Researcher: The target is a PadR-like family transcriptional regulator from Methanobacterium: MEEKGSNPLEDSKSTNHDPNKLENELDCNSELSKLKKYDIKLLKSMKGFGKTLILWIISKERIHGYEIMSKINKVNPAEQEQLQGKPGKIYPILHDLEKAGLIEGTWESHGKRKVKYYEITEEGVQTLERIKKVFKCHRTALLEEFWRDIFDKND

The starting design is a 63-residue minibinder: GEEEEEDEESDRFWYQIMKNILYNLQKRLAELIKQGKANSPEAKELIQDIALMIFIMMQALAQ

Backbone model:
């Protein structure tokens, strides 16, 4: 297996004897260097995970805050204490994401009430894409370990 | 201070949410494997979702 013809990408990088491992390491460093300051905040804490999760939820549909809380509450079964999504955990995150320009809130009239809906901005989409690319760079060894655990060959 | 306590409380809350998501994804994947659907598109997507959640957890905990 001396050489598999490389797929030429743009105009970079010739193939090496083990290009997949080398390319994966270079891609990860490159993707890490593309992260903005806010992206790094999203990756550094559990609160950052919460922000990323909410941003992802909003990327799927235009949605209001109660619906976001409803989706998070479905993750917490009732028997696991009061870990349900609460306004105090959700709305500060929505405010922060809006101030960062990653989502946009719009008021709509529903009868006599106004309801604030959120939708992702182009910068929000790019933020999620940068995070996903960093994740894809690091997932190979983890995915292989998980696969072995799931599909161990027990007869 | 109070901001640090709120951040620690928020971190515990989101950590538990992340654990619950991961648990649910792993259970669904196990169901698909028992049904002989380990190579299905749904199973492949779940594996990617699980790996993403584990990566995010490892990054957050490394801090």
């Amino acid at each position: 297996m001396e050489e598999k013809g490389s797929n030429p990408l743009e105009d970079s990088k010739s193939t090496n004897h083990d290009p997949n491992k080398l390319e994966n390491e270079l891609d990860c460093n490159s993707e890490l260097s593309k992260l903005k300051k806010y992206d790094i905040k999203l990756l550094k804490s559990m609160k950052g995970f919460g922000k990323t999760l909410i941003l992802w939820i909003i990327s799927k549909e235009r949605i209001h805050g109660y619906e976001i809380m409803s989706k998070i509450n479905k993750v917490n079964p009732a028997e696991q204490e009061q870990l349900q999504g609460k306004p105090g955990k959700i709305y500060p995150i929505l405010h922060d994401l809006e101030k960062a320009g990653l989502i946009e809130g719009t008021w709509e009239s529903h009868g006599k009430r106004k309801v604030k809906y959120y939708e992702i901005t182009e910068e929000g989409v790019q933020t999620l894409e940068r995070i996903k690319k960093v994740f894809k760079c690091h997932r190979t060894a983890l995915l292989e370990e998980f696969w072995r655990d799931i599909f161990d060959k027990n007869d | 201070g109070e901001e640090e306590e709120e951040d620690e409380e928020s971190d515990r809350f989101w950590y538990q949410i992340m654990k619950n998501i991961l648990y649910n994804l792993q259970k669904r994947l196990a169901e698909l494997i028992k049904q002989g659907k380990a190579n299905s598109p749904e199973a492949k997507e779940l594996i990617q979702d699980i790996a993403l959640m584990i990566f995010i957890m490892m990054q957050a905990l490394a801090q």

How does it sit?

Modeller: It presents two helices. On the first, Trp14 lies among target residues including Met46, Ile54 and Ile93, while Met18 meets target Met46 and Phe49. The second reaches target Phe49, Phe135 and Trp147. All structures and effects on binding here are computed, reflecting a prediction model's assessment of the interface rather than measurement.

Researcher: What does D7E do in the first helix?

Modeller: It is level with the starting design by the score. Asp7 forms a salt bridge with target Lys47, whereas the longer glutamate finds no stable partner, suggesting the bridge matters little. The parent, meaning the best design so far, stays unchanged.

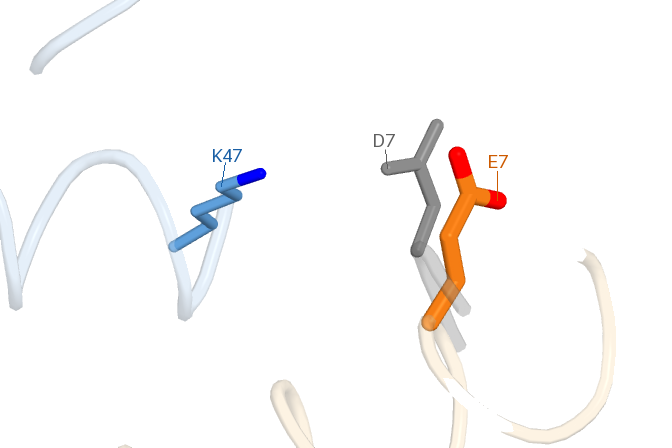
D7E beside target Lys47, with the old side chain gray, the new one orange and target residues blue. Each close-up shows one of several predicted models, with close polar atoms joined by dashes; the text follows the consensus of the predictions, so the two can differ.

Researcher: And G1S+I17Y, at the amino terminus and in the first helix?

Modeller: This candidate is expected to enhance affinity greatly and becomes the parent. Ile17 touched target Ile72 and Val75. The larger Tyr17 reaches Phe49, Leu53, Ile72 and Asn76, hydrogen bonding to the Ile72 backbone. The pose shifts, and binder Gln48 gains a hydrogen bond to target Arg139. Position 1 has no lasting contact either way, so tyrosine is the likelier cause, though it is not tested alone.

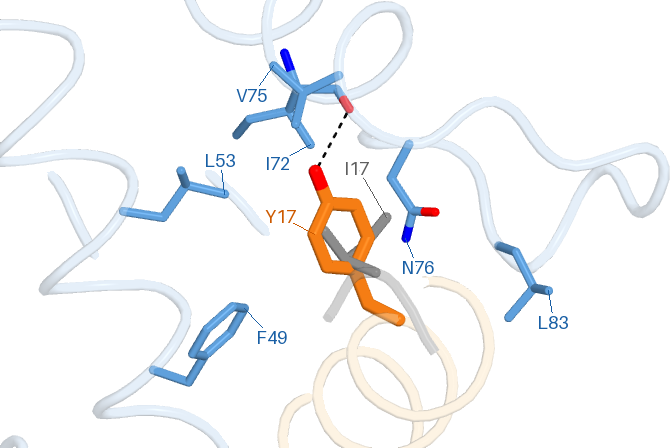
I17Y among target Phe49, Leu53, Ile72 and Asn76.

Researcher: What about I21E+D49N, one in each helix?

Modeller: It is far inferior by the score, with no reliable placement on the target. In the parent, Ile21 rests against target Phe49 and Asp49 pairs with target Arg139. Putting charge beside an aromatic ring could hurt, as could neutralizing a salt bridge.

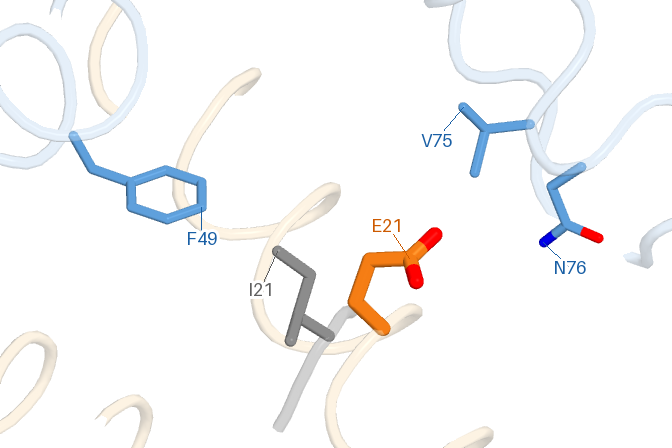
I21E near target Phe49, Val75 and Asn76.

Researcher: How does Q48A fare in the second helix?

Modeller: It is expected to enhance affinity and is carried forward. Alanine gives up the hydrogen bond to target Arg139 but still touches Arg139 and Leu143. A small, helix-favoring residue may fit here at less cost than a flexible glutamine.

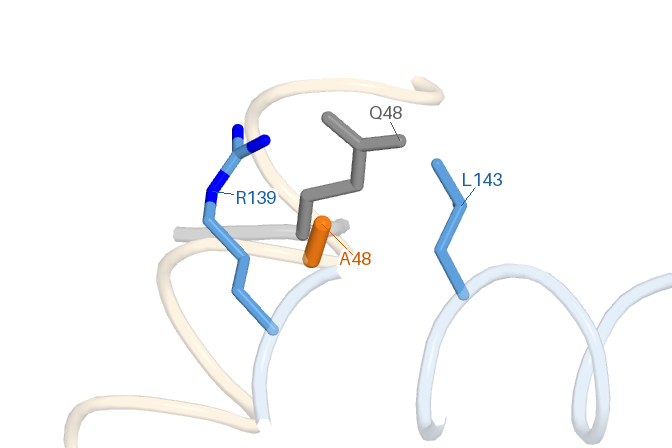
Q48A beside target Arg139 and Leu143.

Researcher: And D11N+K44R, across the two helices?

Modeller: Expected affinity is about unchanged, so the parent stays. Asn11 keeps aspartate's contact with target Met46 and its hydrogen bond to the Lys47 backbone, so charge seems unnecessary there. Binder Lys44 lay against target Trp147, while arginine only grazes Leu143.

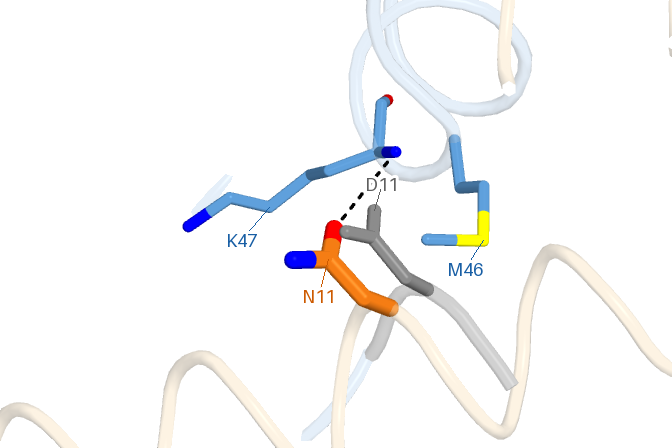
D11N beside target Met46 and Lys47.

Researcher: What happens with F55H+Q59Y in the second helix?

Modeller: The pair is expected to reduce affinity sharply. His55 still meets target His138, while Tyr59 trades glutamine's hydrogen bond to target Lys44 for contact with Leu43. Added polarity at 55 or bulk at 59 may be responsible, but the contacts do not settle it.

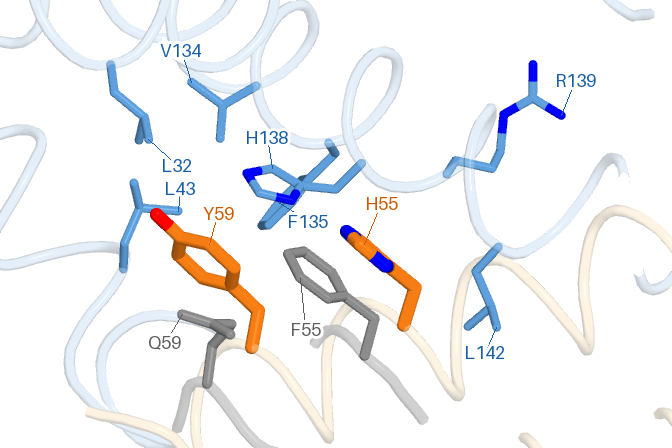
F55H+Q59Y with target Leu43, Phe135 and His138.

Researcher: And Q59M+L61I, near that helix's end?

Modeller: This candidate is superior by the score and becomes the parent. Met59 also exchanges the bond to target Lys44 for contact with Leu43, while Ile61 stays on target Met46 as leucine did. Binder Asn24 gains a hydrogen bond to the target Pro77 backbone. Flexible, nonpolar methionine plausibly suits Leu43, but neither change can be credited alone.

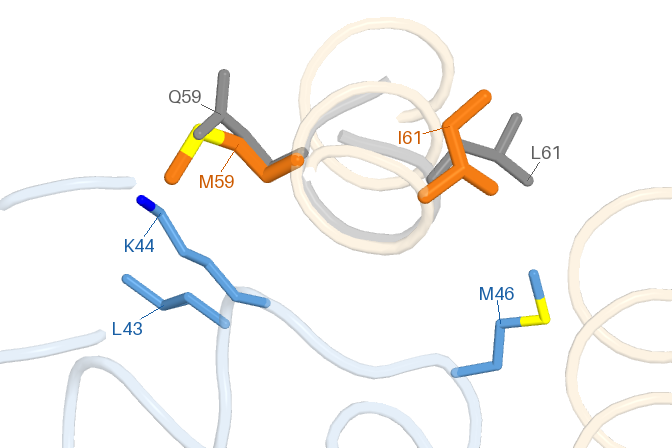
Q59M+L61I beside target Leu43, Lys44 and Met46.

Researcher: What does N24H do in the first helix?

Modeller: It is expected to reduce affinity. Asn24 hydrogen bonds to target Asn76 and the Pro77 backbone, whereas histidine merely brushes both. The ring probably cannot reproduce the small amide's geometry.

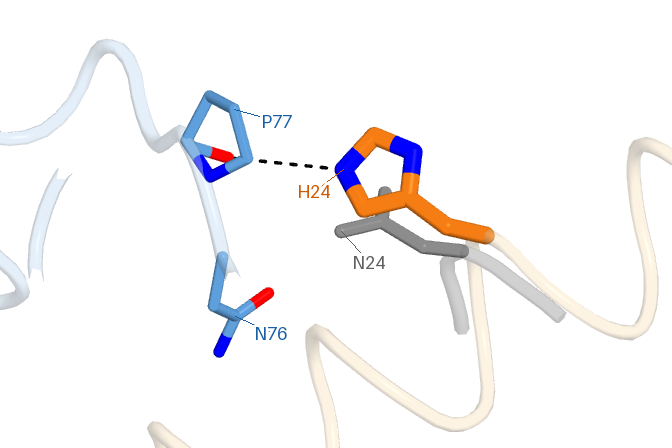
N24H beside target Asn76 and Pro77.

Researcher: How about M18L+N20H in the same helix?

Modeller: By the score it is far inferior, and its placement is uncertain. Met18 had touched target Met46 and Phe49, and Asn20 had hydrogen bonded to target Asn76 and the Pro77 backbone. Either branching at 18 or a ring at 20 might spoil that fit.

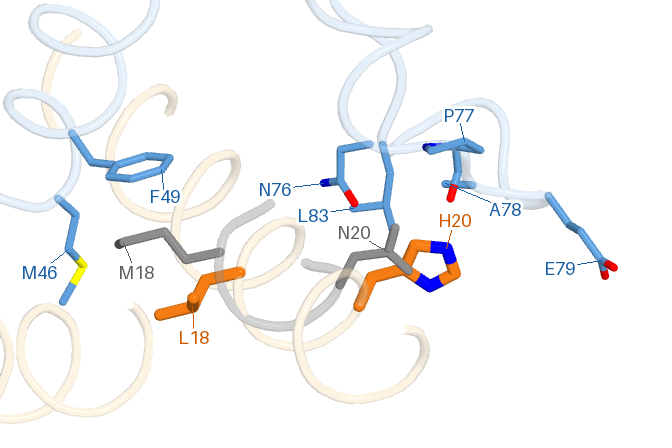
M18L+N20H laid onto the parent's pose, near target Met46, Phe49, Asn76 and Pro77.

Researcher: And F13N+I21A, also in the first helix?

Modeller: A large reduction in affinity is expected, and no dependable pose emerges. Phe13 had covered target Leu83, Gln84 and Lys89, and Ile21 had met target Phe49 and Asn76. Both changes remove nonpolar surface, so either could contribute.

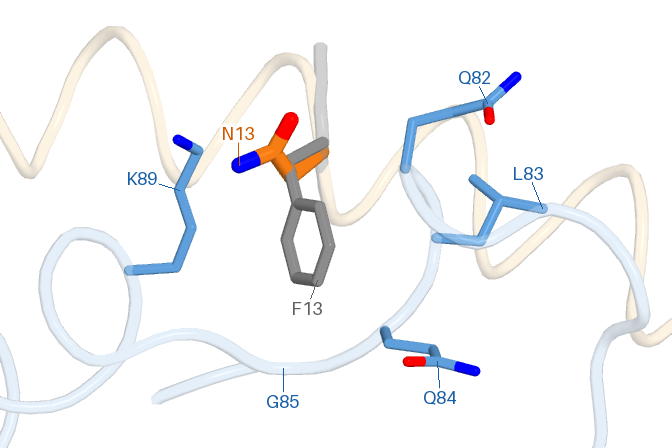
F13N laid onto the parent's pose, near target Leu83, Gln84 and Lys89.

Researcher: What about F13Y alone?

Modeller: It roughly ties with the parent by the score and is not kept. Tyrosine retains target Leu83 and Lys89 and adds a hydrogen bond to the Leu83 backbone, but loses Gln84. Binder Gln16 also leaves Leu83, so gains and losses may cancel.

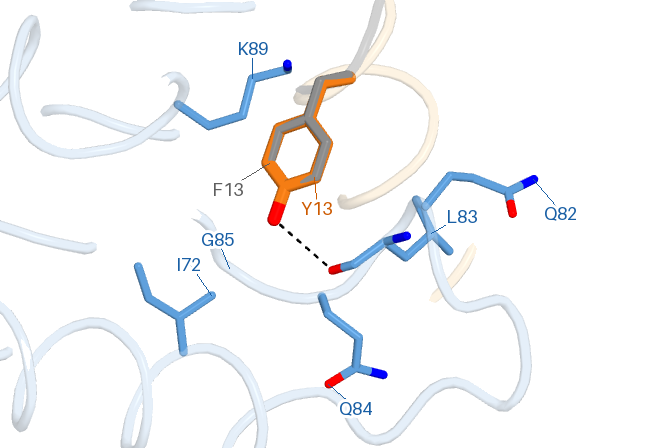
F13Y beside target Leu83, Gln84 and Lys89.

Researcher: And I47V in the second helix?

Modeller: Little change in affinity is expected, and the parent stays. The shorter valine loses target Phe146 but keeps Trp147, which seems sufficient.

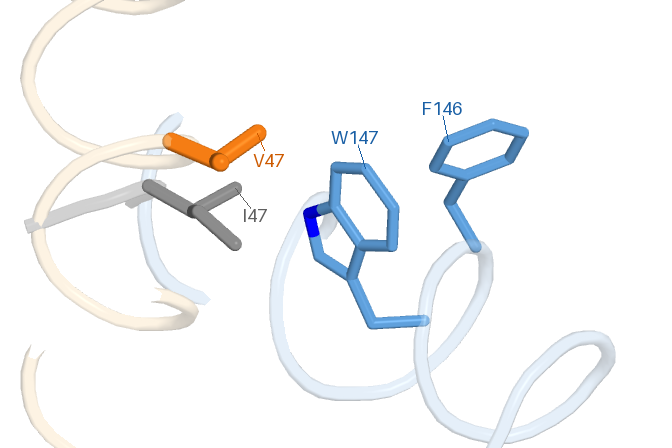
I47V beside target Phe146 and Trp147.

Researcher: What comes of N39W+L52F, in the connecting loop and second helix?

Modeller: That candidate is far inferior by the score. Position 39 has no persistent contact before or after. Leu52 sat against target Phe135 and Arg139, whereas phenylalanine keeps Phe135 and reaches Trp56, Leu128, Ile131 and Lys132 in a shifted pose. Binder Asp11 and Trp14 lose their contacts with target Lys47. The larger ring may displace the binder, though it is not tested separately.

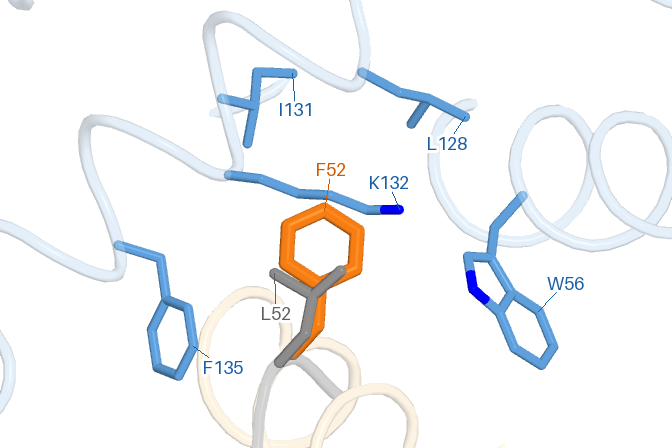
L52F with the parent laid onto the new pose, near target Trp56, Leu128, Ile131 and Phe135.

Researcher: How does I21S fare in the first helix?

Modeller: It is expected to reduce affinity greatly. The binder's backbone hydrogen bond to target Asn76 survives, but serine loses isoleucine's packing against Phe49 and Asn76. This single change suggests that 21 needs nonpolar bulk, consistent with the glutamate and alanine candidates.

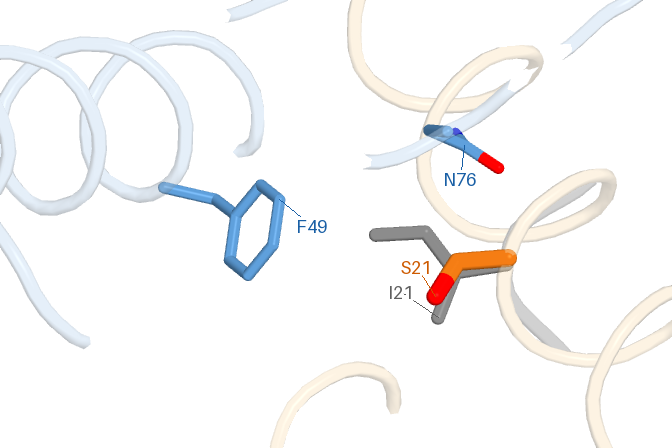
I21S beside target Phe49 and Asn76.

Researcher: And Y17W+I47T, one in each helix?

Modeller: The pair is far inferior by the score. Trp17 keeps tyrosine's neighbors and adds target Val75, but loses the hydrogen bond to the Ile72 backbone. Thr47 loses target Phe146 and Trp147, and binder Ile21 comes off target Phe49. Crowding at 17 and polarity at 47 are both plausible causes.

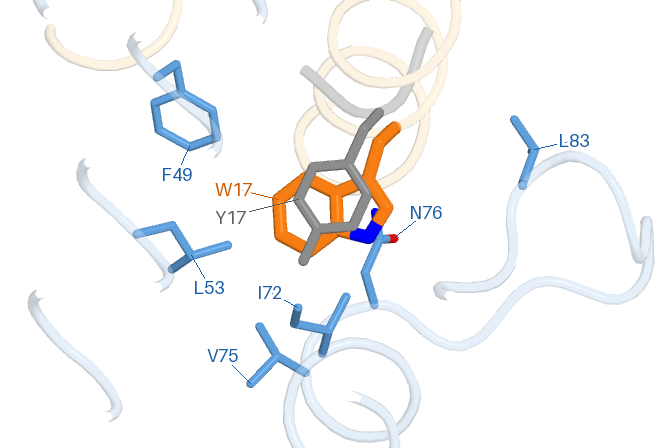
Y17W among target Phe49, Leu53, Ile72 and Val75.

Researcher: What does Y15N do in the first helix?

Modeller: It is expected to reduce affinity. Both residues touch target Met46, so the contacts offer no clear explanation. Asparagine may cover the methionine less fully or support the helix less well.

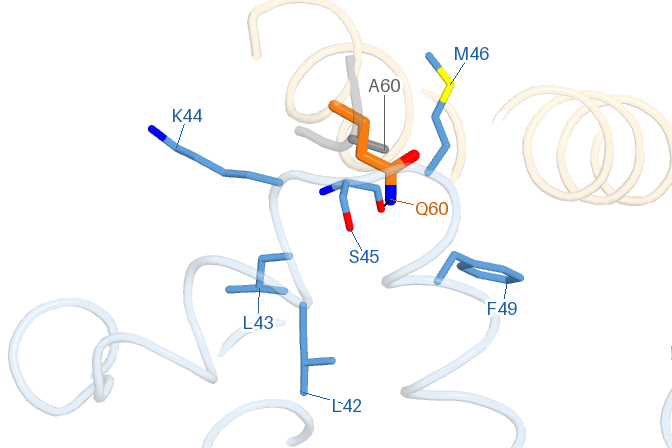
A60Q is not part of this candidate.

Researcher: Which design comes out best?

Modeller: Two candidates need setting in their proper order first, as A51Q+A60Q precedes Y15N. That pair, in the second helix, is expected to reduce affinity greatly. Gln51 still meets target Leu142. Gln60 keeps target Met46 and adds Lys44 and Ser45, but loses alanine's backbone hydrogen bond with Leu43, while binder Ile56 leaves target Phe49. Either larger side chain may push the helix away. Like that pair, Y15N is inferior by the score and is not kept.

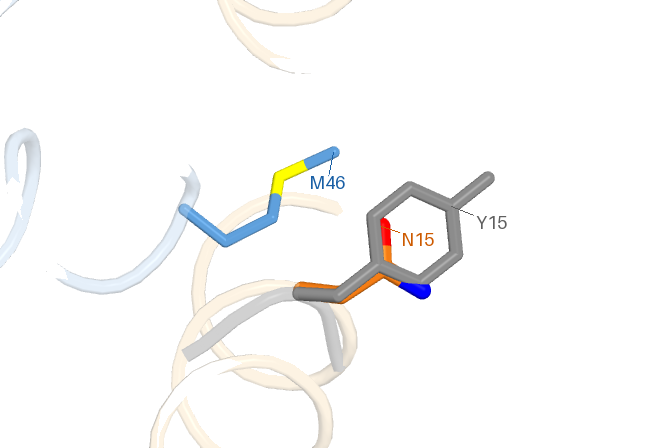
Y15N beside target Met46.

Researcher: So what does the best design contain?

Modeller: It carries G1S+I17Y+Q48A+Q59M+L61I and is far superior to the start by the score: SEEEEEDEESDRFWYQYMKNILYNLQKRLAELIKQGKANSPEAKELIADIALMIFIMMMAIAQ

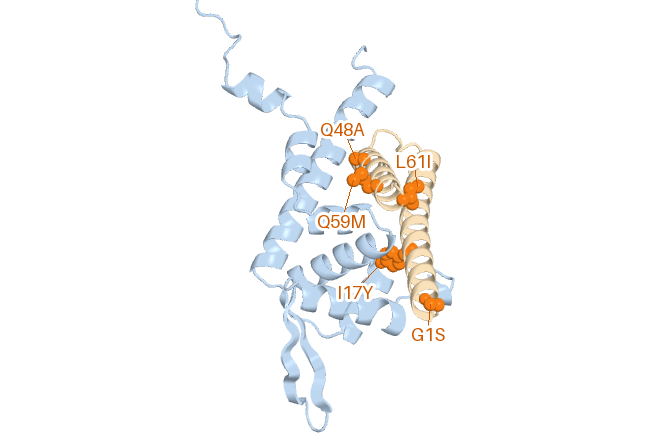
The final complex, with the target pale blue, the binder pale orange and side chains that differ from the start as orange spheres.

Researcher: What does this target want from a binder?

Modeller: The predictions favor nonpolar cover around target Met46 and Phe49, supplied by binder Trp14, Tyr15, Met18, Ile21 and Ile56, with Tyr17 adding a hydrogen bond to the target backbone. They favor small amides at binder 20 and 24, facing target Asn76 and Pro77, and either phenylalanine or tyrosine at 13.

On the second helix, they favor isoleucine or valine at 47, alanine at 48 and, on evidence from paired changes, Asp49, Ala51, Leu52, Met59 and Ala60. They disfavor a small or polar residue at 21, histidine at 24, asparagine at 15, and probably extra bulk where the second helix already fits closely.